# Side-chain replacements in a nanobody against a BrnT family toxin

The starting design is a nanobody (VHH) of 124 residues, modelled against a BrnT family toxin from Pseudomonadota, with all three of its complementarity-determining regions (CDRs) touching the target. The structures and binding effects described here all come from computation rather than experiment.

Target sequence: MTSPLLTWDEDKNLSNQRKHGLSFEIAARVFIDPFHLSVQDRIEDGEQRWQTVGQIDGLAVVLVAHTFTEEGPLDEPVEVIRIISARPATRKERKRYEEG

Starting nanobody: EVQLVESGGGVVQPGGSLRLSCAASGFTFSDFNLYWYRQAAGIERELIASISNIGITYYVDSVKGRFTISRDNSENTMYLQMNSLRAEDTGLYYCAARAGFSVDLAPGGKYNYWGQGTLVTVSS

This is the structural model for those sequences.
């Protein structure tokens, strides 16, 4: 199957809503955008961090910071994305998304 | 020089299967999102499937459950397995690649690249 499991810390979700007006439930829709762009960021606490930029509901472009790991038994691993934060894309990020 | 080369097209009867390949060179394959488009006669190209650099896939409803996109980063190749083919699947199939968010511009200063297409004909 082609869709990873999405998860997050609910306290961070609530904090993100206060800071950015954006819930992780809504931000997760970035991953169903066929034109989303993902890049590896830095390793923190032994976990590779990622940034994914994409369009939500055909209108808003957002940036989601997350991890991407493989979990579960070796013969049936599951890919897991853990959302860490989400915010509106900056003008530069939105332009990059729209151009390419 | 960036190149995307499709292969695997041909003539097949309804209900049959084909596997398309898109061999890529001239860029860091694992950093790119990959796409299959289809163009029927007299119609504009339509996106039918994609696979991102993190492996998330997308399919249009008309092919979901029948087509499977995949990528092999060690071989710099993307695939489209097409099963249960129908007459309406007839068309020219293009692979396309789109640069990732932080990837420097490829030679030629572009973020998007297209192959030349491979023809699929579904007829009895």
């Amino acid at each position: 199957m082609t869709s990873p499991l999405l998860t997050w810390d609910e306290d961070k979700n609530l904090s993100n809503q206060r800071k950015h007006g954006l819930s992780f439930e809504i931000a997760a829709r970035v991953f169903i955008d066929p034109f989303h762009l993902s890049v590896q960021d830095r390793i923190e606490d032994g976990e590779q961090r990622w940034q994914t930029v994409g369009q939500i509901d055909g209108l808003a472009v957002v940036l989601v910071a997350h991890t991407f790991t493989e979990e579960g038994p070796l013969d049936e691993p599951v890919e897991v994305i853990r959302i860490i934060s989400a915010r509106p894309a900056t003008r530069k990020e939105r332009k990059r998304y729209e151009e390419g | 020089e960036v190149q995307l080369v499709e292969s695997g097209g041909g003539v097949v009867q309804p209900g049959g299967s084909l596997r398309l390949s898109c061999a890529a060179s001239g860029f860091t394959f694992s950093d790119f999102n990959l796409y299959w488009y289809r163009q029927a006669a007299g119609i504009e190209r339509e996106l039918i499937a994609s696979i991102s650099n993190i492996g998330i896939t997308y399919y249009v409803d008309s092919v979901k459950g029948r087509f499977t996109i995949s990528r092999d980063n060690s071989e710099n190749t993307m695939y489209l397995q097409m099963n249960s083919l129908r007459a309406e699947d007839t068309g020219l199939y293009y692979c396309a690649a789109r640069a990732g968010f932080s990837v420097d511009l490829a030679p030629g200063g572009k973020y998007n690249y297209w192959g030349q297409g491979t023809l699929v004909t579904v007829s009895s």

Residues are numbered sequentially along each chain, not by an antibody convention. The nanobody sits across the target segment from Pro34 to Val39, where a loop runs into a strand. In CDR1, Asn33 and Tyr35 hydrogen-bond to the backbone of target His36 and Pro34, respectively, and framework residue Leu47 rests on the same loop. In CDR2, Ser52 bonds to the side chain of target His36 and Asn53 to the backbone of target Ser38, while Ile54, Ile56 and Tyr58 cover mostly nonpolar surface.

CDR3 spans the strand and the target's C-terminal end. Its Phe101 lies against target Leu37, Val39, Val53, Glu93 and Arg96, and its Arg98 and Tyr111 meet the last residues of the target chain.

Each trial is compared with the baseline, the best design so far, which at first is the starting design.

## Trial 1: Ser52Leu

Replacing Ser52 in CDR2 with leucine is predicted to impair binding severely. The serine lies against target His36 and hydrogen-bonds to it, whereas the leucine variant cannot be placed reliably on the target. Leucine has no hydroxyl and needs more room, so it probably suits this close polar contact poorly.

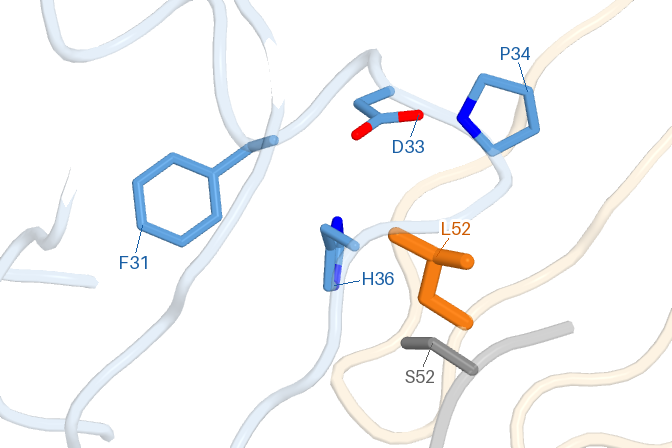
Ser52Leu, with the old side chain in gray, the new one in orange, and target Phe31, Asp33, Pro34 and His36 in blue. Here and below, any dashes link polar atoms that lie close in one sampled model; some don't hold up in repeat predictions, and the text doesn't count them.

## Trial 2: Tyr111Asp

Tyr111Asp, in CDR3, is predicted to leave binding about the same. Tyrosine touches target Arg96, Glu99 and Gly100, and the shorter aspartate reaches only Gly100. Elsewhere, CDR3 loses hydrogen bonds to target Phe35 and Arg96 and a contact with Glu93. These losses do not explain the neutral result, but the ring appears dispensable. The baseline keeps tyrosine.

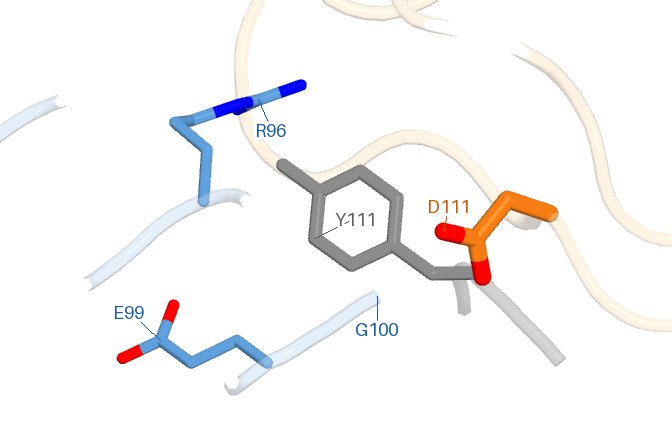
Tyr111Asp beside target Arg96, Glu99 and Gly100.

## Trial 3: Thr57Lys

Lysine in place of Thr57 in CDR2 is predicted to make little difference to binding. Threonine only grazes target Thr2, and lysine only grazes target Met1. With so little contact either way, the added length and charge seem to have nothing to act on, and the replacement is not kept.

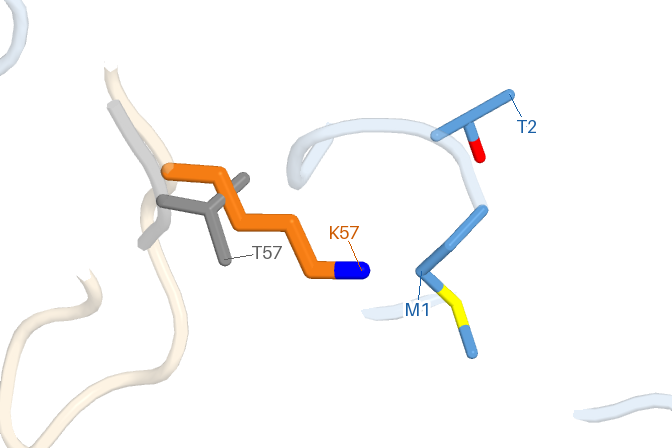
Thr57Lys near target Met1 and Thr2.

## Trial 4: Tyr35Thr

The CDR1 replacement Tyr35Thr is predicted to weaken binding greatly. Tyrosine lays its ring against target Phe35 and hydrogen-bonds to the backbone of target Pro34. With threonine, no dependable model of the complex emerges. Threonine also has a hydroxyl, but it is probably too short to deliver it to the same place, and it offers no ring.

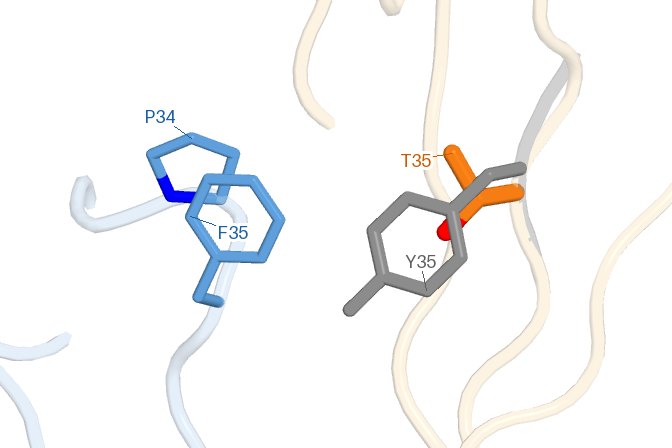
Tyr35Thr with target Pro34 and Phe35.

## Trial 5: Ile54Gln and Arg98Phe

Together, Ile54Gln in CDR2 and Arg98Phe in CDR3 are predicted to impair binding severely. In the baseline, Ile54 nestles among target Phe31, Ser38, Trp50 and Phe68. Binder Arg98 rests on target Leu37 and hydrogen-bonds to the backbone of target Phe35, Tyr97 and Gly100.

The variant's position on the target is uncertain. Glutamine would bring a polar amide to an aromatic patch, and a phenyl ring cannot donate arginine's hydrogen bonds, so either replacement or both could be responsible.

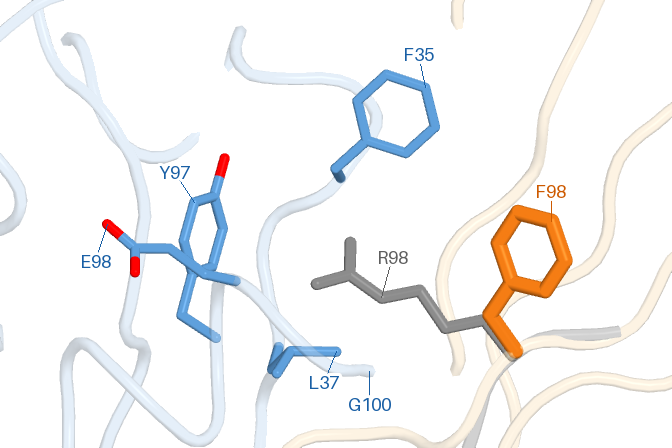
Arg98Phe, with the variant laid onto the baseline's pose, near target Phe35, Leu37, Tyr97 and Gly100.

## Trial 6: Thr57Tyr and Tyr58Met

The neighbouring CDR2 replacements Thr57Tyr and Tyr58Met are predicted to weaken binding. The new Tyr57 lies against target Met1 and Thr2 and bonds to their backbone. Met58 touches target Ile32, where Tyr58 covered Pro34, and binder Asn112 gains a bond to the backbone of target Gly100.

Added contacts therefore need not make a better design. Those at a chain end, which is often mobile, may be worth less than an aromatic ring on a proline, although this pair does not separate the effects.

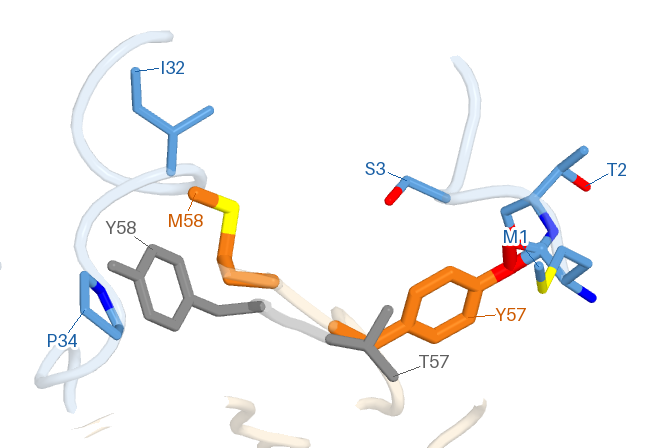
Thr57Tyr and Tyr58Met with target Met1, Thr2, Ser3, Ile32 and Pro34.

## Trial 7: Arg98Ser and Tyr111Arg

Combining Arg98Ser with Tyr111Arg in CDR3 is predicted to impair binding. Both original residues contact the target's C-terminal end, but the variant is modelled too uncertainly to assign new contacts. Serine is probably too short to bridge the backbone groups that Arg98 reaches, and an arginine at position 111 does not appear to compensate.

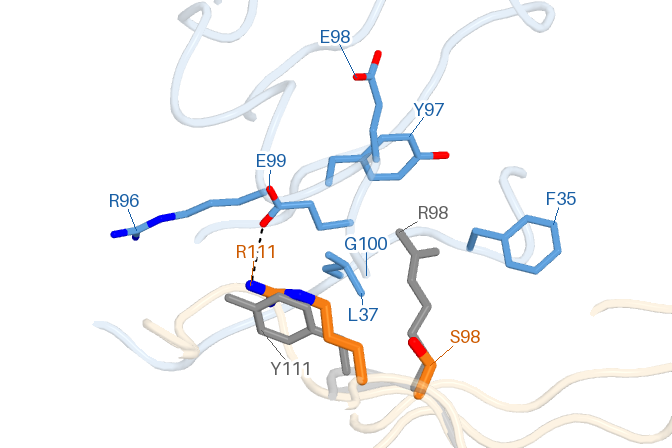
Arg98Ser and Tyr111Arg with target Phe35, Leu37 and Arg96 through Gly100.

## Trial 8: Tyr111Glu

On its own, Tyr111Glu is predicted to weaken binding. Glutamate gives up the tyrosine's contacts with target Arg96 and Glu99 and merely brushes Gly100. Loss of the ring is not a sufficient explanation, because aspartate is tolerated here. The longer acid may place its charge less favorably, but the contacts do not settle the difference.

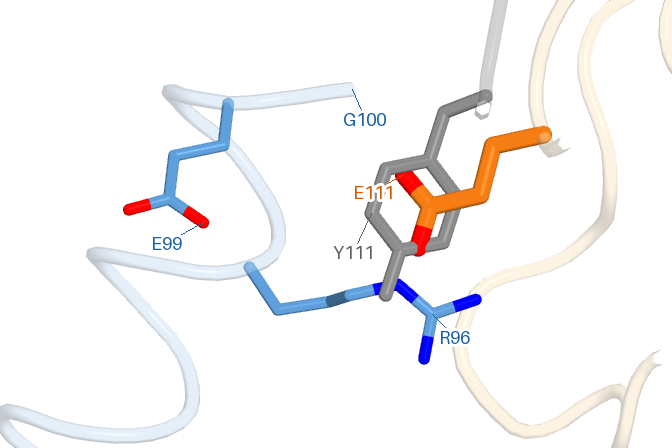
Tyr111Glu beside target Arg96, Glu99 and Gly100.

## Trial 9: Tyr58Pro and Arg98Lys

Pairing Tyr58Pro in CDR2 with Arg98Lys in CDR3 is predicted to weaken binding sharply. No trustworthy arrangement of the complex is found. Proline removes the ring that covers target Pro34 and may distort the binder's backbone. Lysine keeps the positive charge but lacks the broad guanidinium group with which arginine can engage several carbonyls at once. The share of each replacement is unknown.

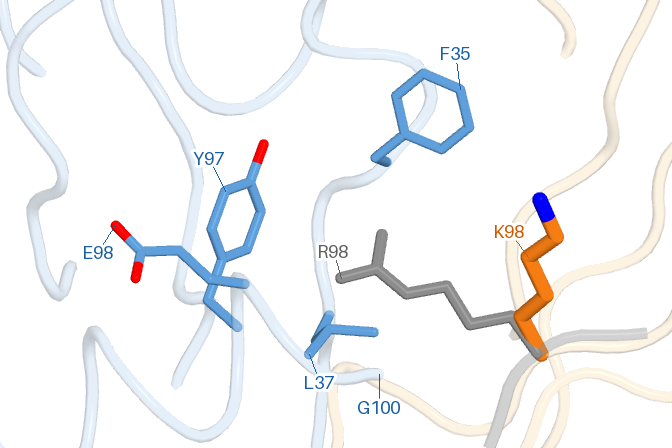
Arg98Lys, with the variant superposed on the baseline's pose, near target Phe35, Leu37, Tyr97 and Gly100.

## Trial 10: Asn33Asp

Changing Asn33 in CDR1 to aspartate is predicted to impair binding greatly. Asparagine hydrogen-bonds to the backbone of target His36, while the variant has no well-defined placement. The two side chains have nearly the same shape, which points to chemistry as the cause. An amide can donate a hydrogen bond to a backbone carbonyl, whereas a carboxylate cannot and is costly to bury.

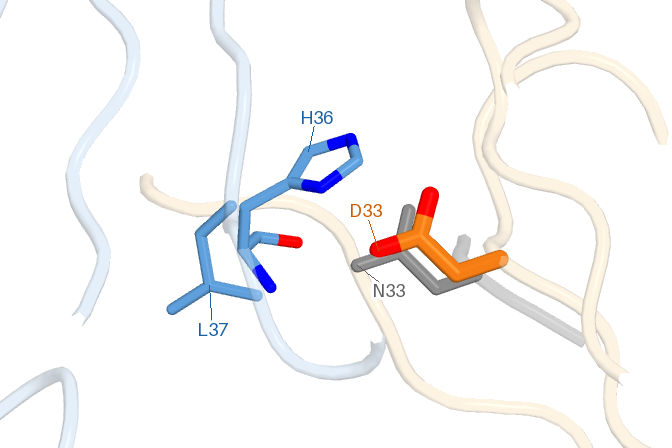
Asn33Asp next to target His36 and Leu37.

## Trial 11: Ser52Gly and Arg98Ile

Ser52Gly in CDR2, made together with Arg98Ile in CDR3, is predicted to weaken binding severely. The model is too doubtful to show new contacts. Glycine lacks the hydroxyl that bonds to target His36, and isoleucine's side chain cannot bond to the target backbone. Losing polar anchors in both loops is a plausible cause, though neither loss is isolated.

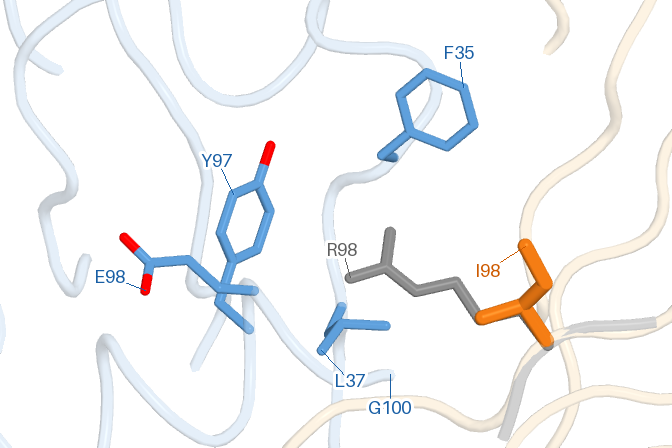
Arg98Ile, with the variant laid onto the baseline's pose, near target Phe35, Leu37, Tyr97 and Gly100.

## Trial 12: Tyr111Trp

With Tyr111Trp, binding is predicted to stay essentially unchanged. Tryptophan retains the contacts with target Arg96 and Gly100 and loses the one with Glu99. A larger ring seems to offer no advantage here, and the starting design remains the baseline.

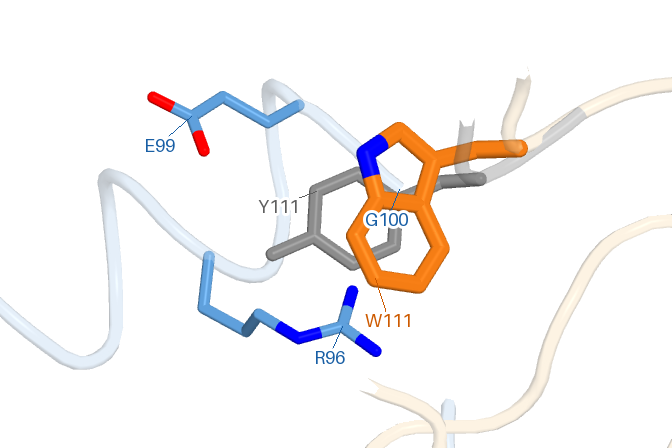
Tyr111Trp beside target Arg96, Glu99 and Gly100.

## Trial 13: Ser102Gly

Ser102Gly, in CDR3, is predicted to improve binding. Serine rests against target Val39, which glycine hardly reaches. However, the adjacent binder residue, Phe101, now contacts target Ser38 and forms a backbone-to-backbone hydrogen bond with it. Glycine's small size and flexibility probably let the loop settle against the target strand, so that removing one side chain helps its neighbour. This variant becomes the baseline.

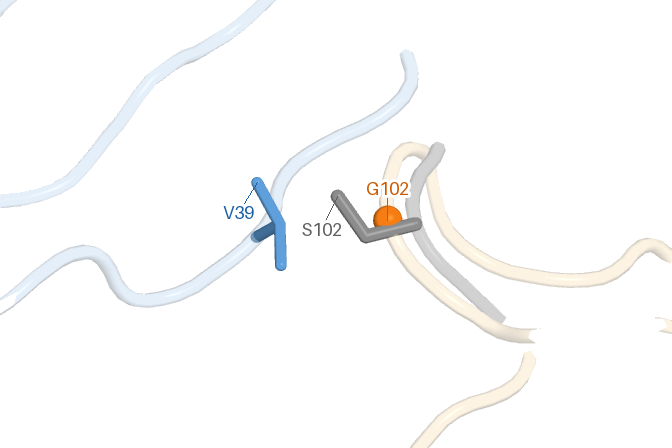
Ser102Gly next to target Val39.

## Trial 14: Phe101Leu

Replacing Phe101 in CDR3 with leucine is predicted to strengthen binding. In the current baseline, phenylalanine contacts target Leu37, Ser38, Val39, Val53, Leu63, Glu93 and Arg96. Leucine gives up Leu63, Glu93 and Arg96, adds Gln51 and preserves the backbone bond with Ser38. Elsewhere, binder Arg98 comes to rest on target Phe35, binder Ile54 leaves target Phe31, and binder Asn112 loses a bond to the backbone of target Glu99.

The smaller, branched side chain may fit the aliphatic surface of the strands better than a flat ring does. Leu101 is carried forward with Gly102.

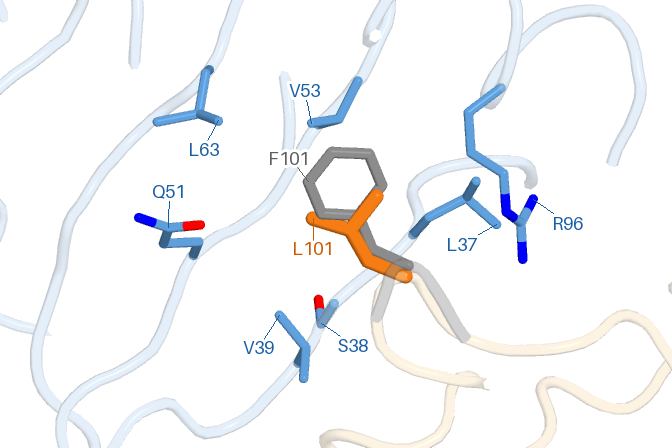
Phe101Leu among target Leu37, Ser38, Val39, Gln51, Val53, Leu63 and Arg96.

## Trial 15: Ile54Met and Thr57Ile

Together, the CDR2 replacements Ile54Met and Thr57Ile are predicted to improve binding. In this baseline, Ile54 touches only target Trp50 and Phe68, whereas methionine also reaches Phe31, Ser38 and His66. At binder position 57, a hydrogen bond that threonine now makes to the backbone of target Thr2 gives way to contact between isoleucine and target Met1.

Methionine's long, flexible, sulfur-containing chain generally suits aromatic surfaces and may account for the gain, but neither replacement is tested alone. Both enter the baseline.

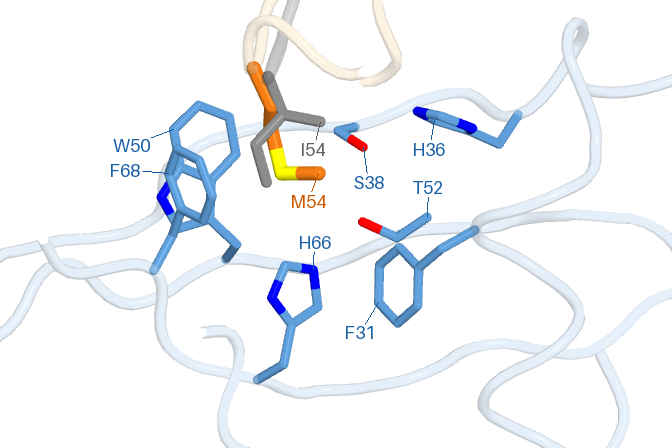
Ile54Met among target Phe31, Ser38, Trp50, His66 and Phe68.

## Trial 16: Ser50Val and Asn53Thr

The combination of Ser50Val and Asn53Thr in CDR2 is predicted to impair binding severely. Ser50 makes only glancing contact with target Pro34, and Asn53 bonds to the backbone of target Ser38. The variant cannot be positioned with confidence. Threonine may fail to reach that backbone, or the branched valine may crowd its surroundings. Neither is kept.

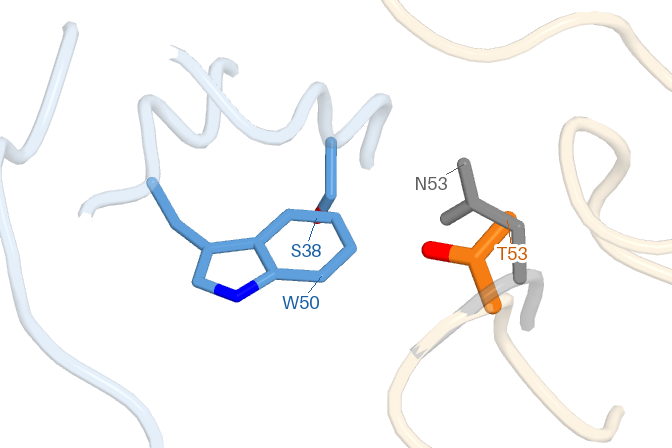
Asn53Thr near target Ser38 and Trp50.

## Trial 17: Arg98Tyr

Arg98Tyr, in CDR3, is predicted to weaken binding. In this baseline, arginine bonds to the backbone of target Phe35 and Tyr97 and lies against Phe35, Leu37 and Gly100. Tyrosine still touches Leu37 and Gly100 and adds Glu99, but it bonds only to the backbone of Glu99. This suggests that arginine's value lies in linking the target's central loop to its C-terminal helix. The baseline keeps arginine.

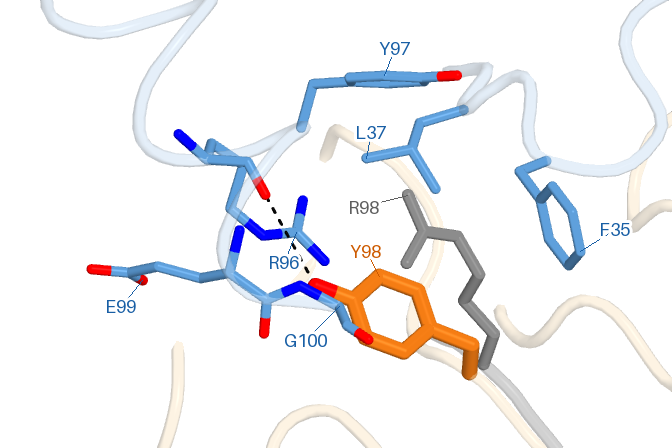
Arg98Tyr with target Phe35, Leu37, Tyr97, Glu99 and Gly100.

## Trial 18: Ser50Arg

Arginine in place of Ser50 in CDR2 is predicted to impair binding. Where serine scarcely meets target Pro34, arginine contacts Pro34 and His36, bonding to the backbone of both and to the histidine side chain. At the same time, binder Asn33 and Ser52 lose their hydrogen bonds to that histidine, and Ser52 no longer rests against it. The large side chain seems to displace interactions worth more than those it adds, and it is not kept.

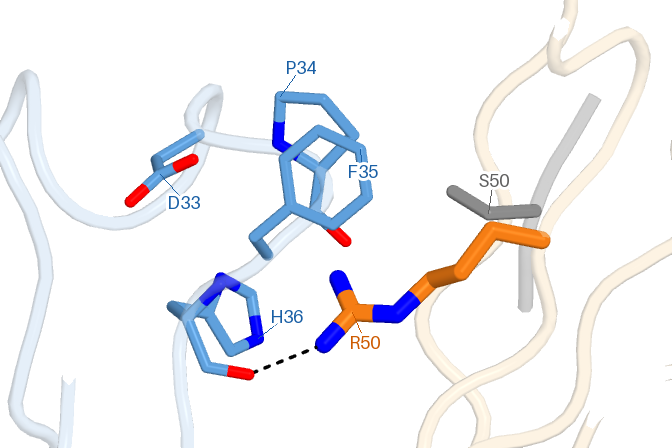
Ser50Arg beside target Asp33, Pro34, Phe35 and His36.

## The final design: Ile54Met, Thr57Ile, Phe101Leu and Ser102Gly

The best design of the series is the baseline set in trial 15. Its four replacements together are predicted to strengthen binding greatly over the starting design, and its interface is modelled with confidence.

Final nanobody: EVQLVESGGGVVQPGGSLRLSCAASGFTFSDFNLYWYRQAAGIERELIASISNMGIIYYVDSVKGRFTISRDNSENTMYLQMNSLRAEDTGLYYCAARAGLGVDLAPGGKYNYWGQGTLVTVSS

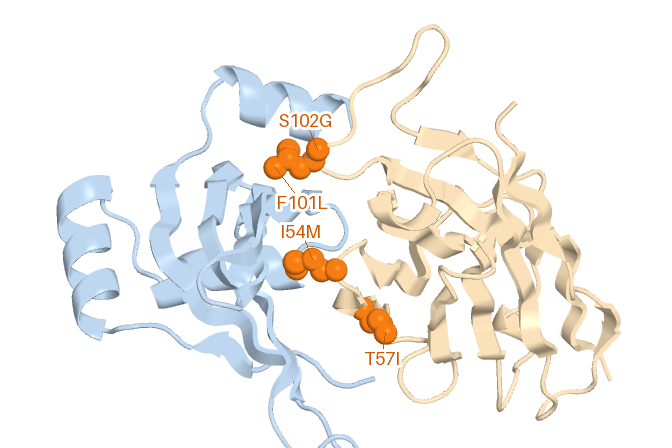
The whole final complex, with the target in pale blue, the binder in pale orange and the side chains that differ from the start as orange spheres.

## What this target wants from a binder

The predictions favor a binder that hydrogen-bonds to the target from Pro34 to Ser38, largely through the target's backbone. Single replacements support an amide at binder position 33, tyrosine at 35, a small hydroxyl-bearing side chain at 52 and arginine at 98. Binder Asn53 and Tyr58 also seem worth keeping, although that evidence comes only from paired replacements.

Around these polar contacts, the models favor adaptable nonpolar side chains. Leucine at binder position 101 suits target Leu37, Val39 and Val53, with glycine at 102 apparently letting the backbones meet. Methionine at 54, against the target's aromatic patch, is favored in company with isoleucine at 57. Position 111 is more permissive, accepting tyrosine, tryptophan or aspartate, though glutamate is predicted to weaken binding.

The predictions argue against removing the hydrogen-bond donors that face the target's central loop, putting a negative charge at binder position 33, or adding bulk at 50 or 52. On this surface, new contacts are not expected to help when they displace the hydrogen bonds around target His36.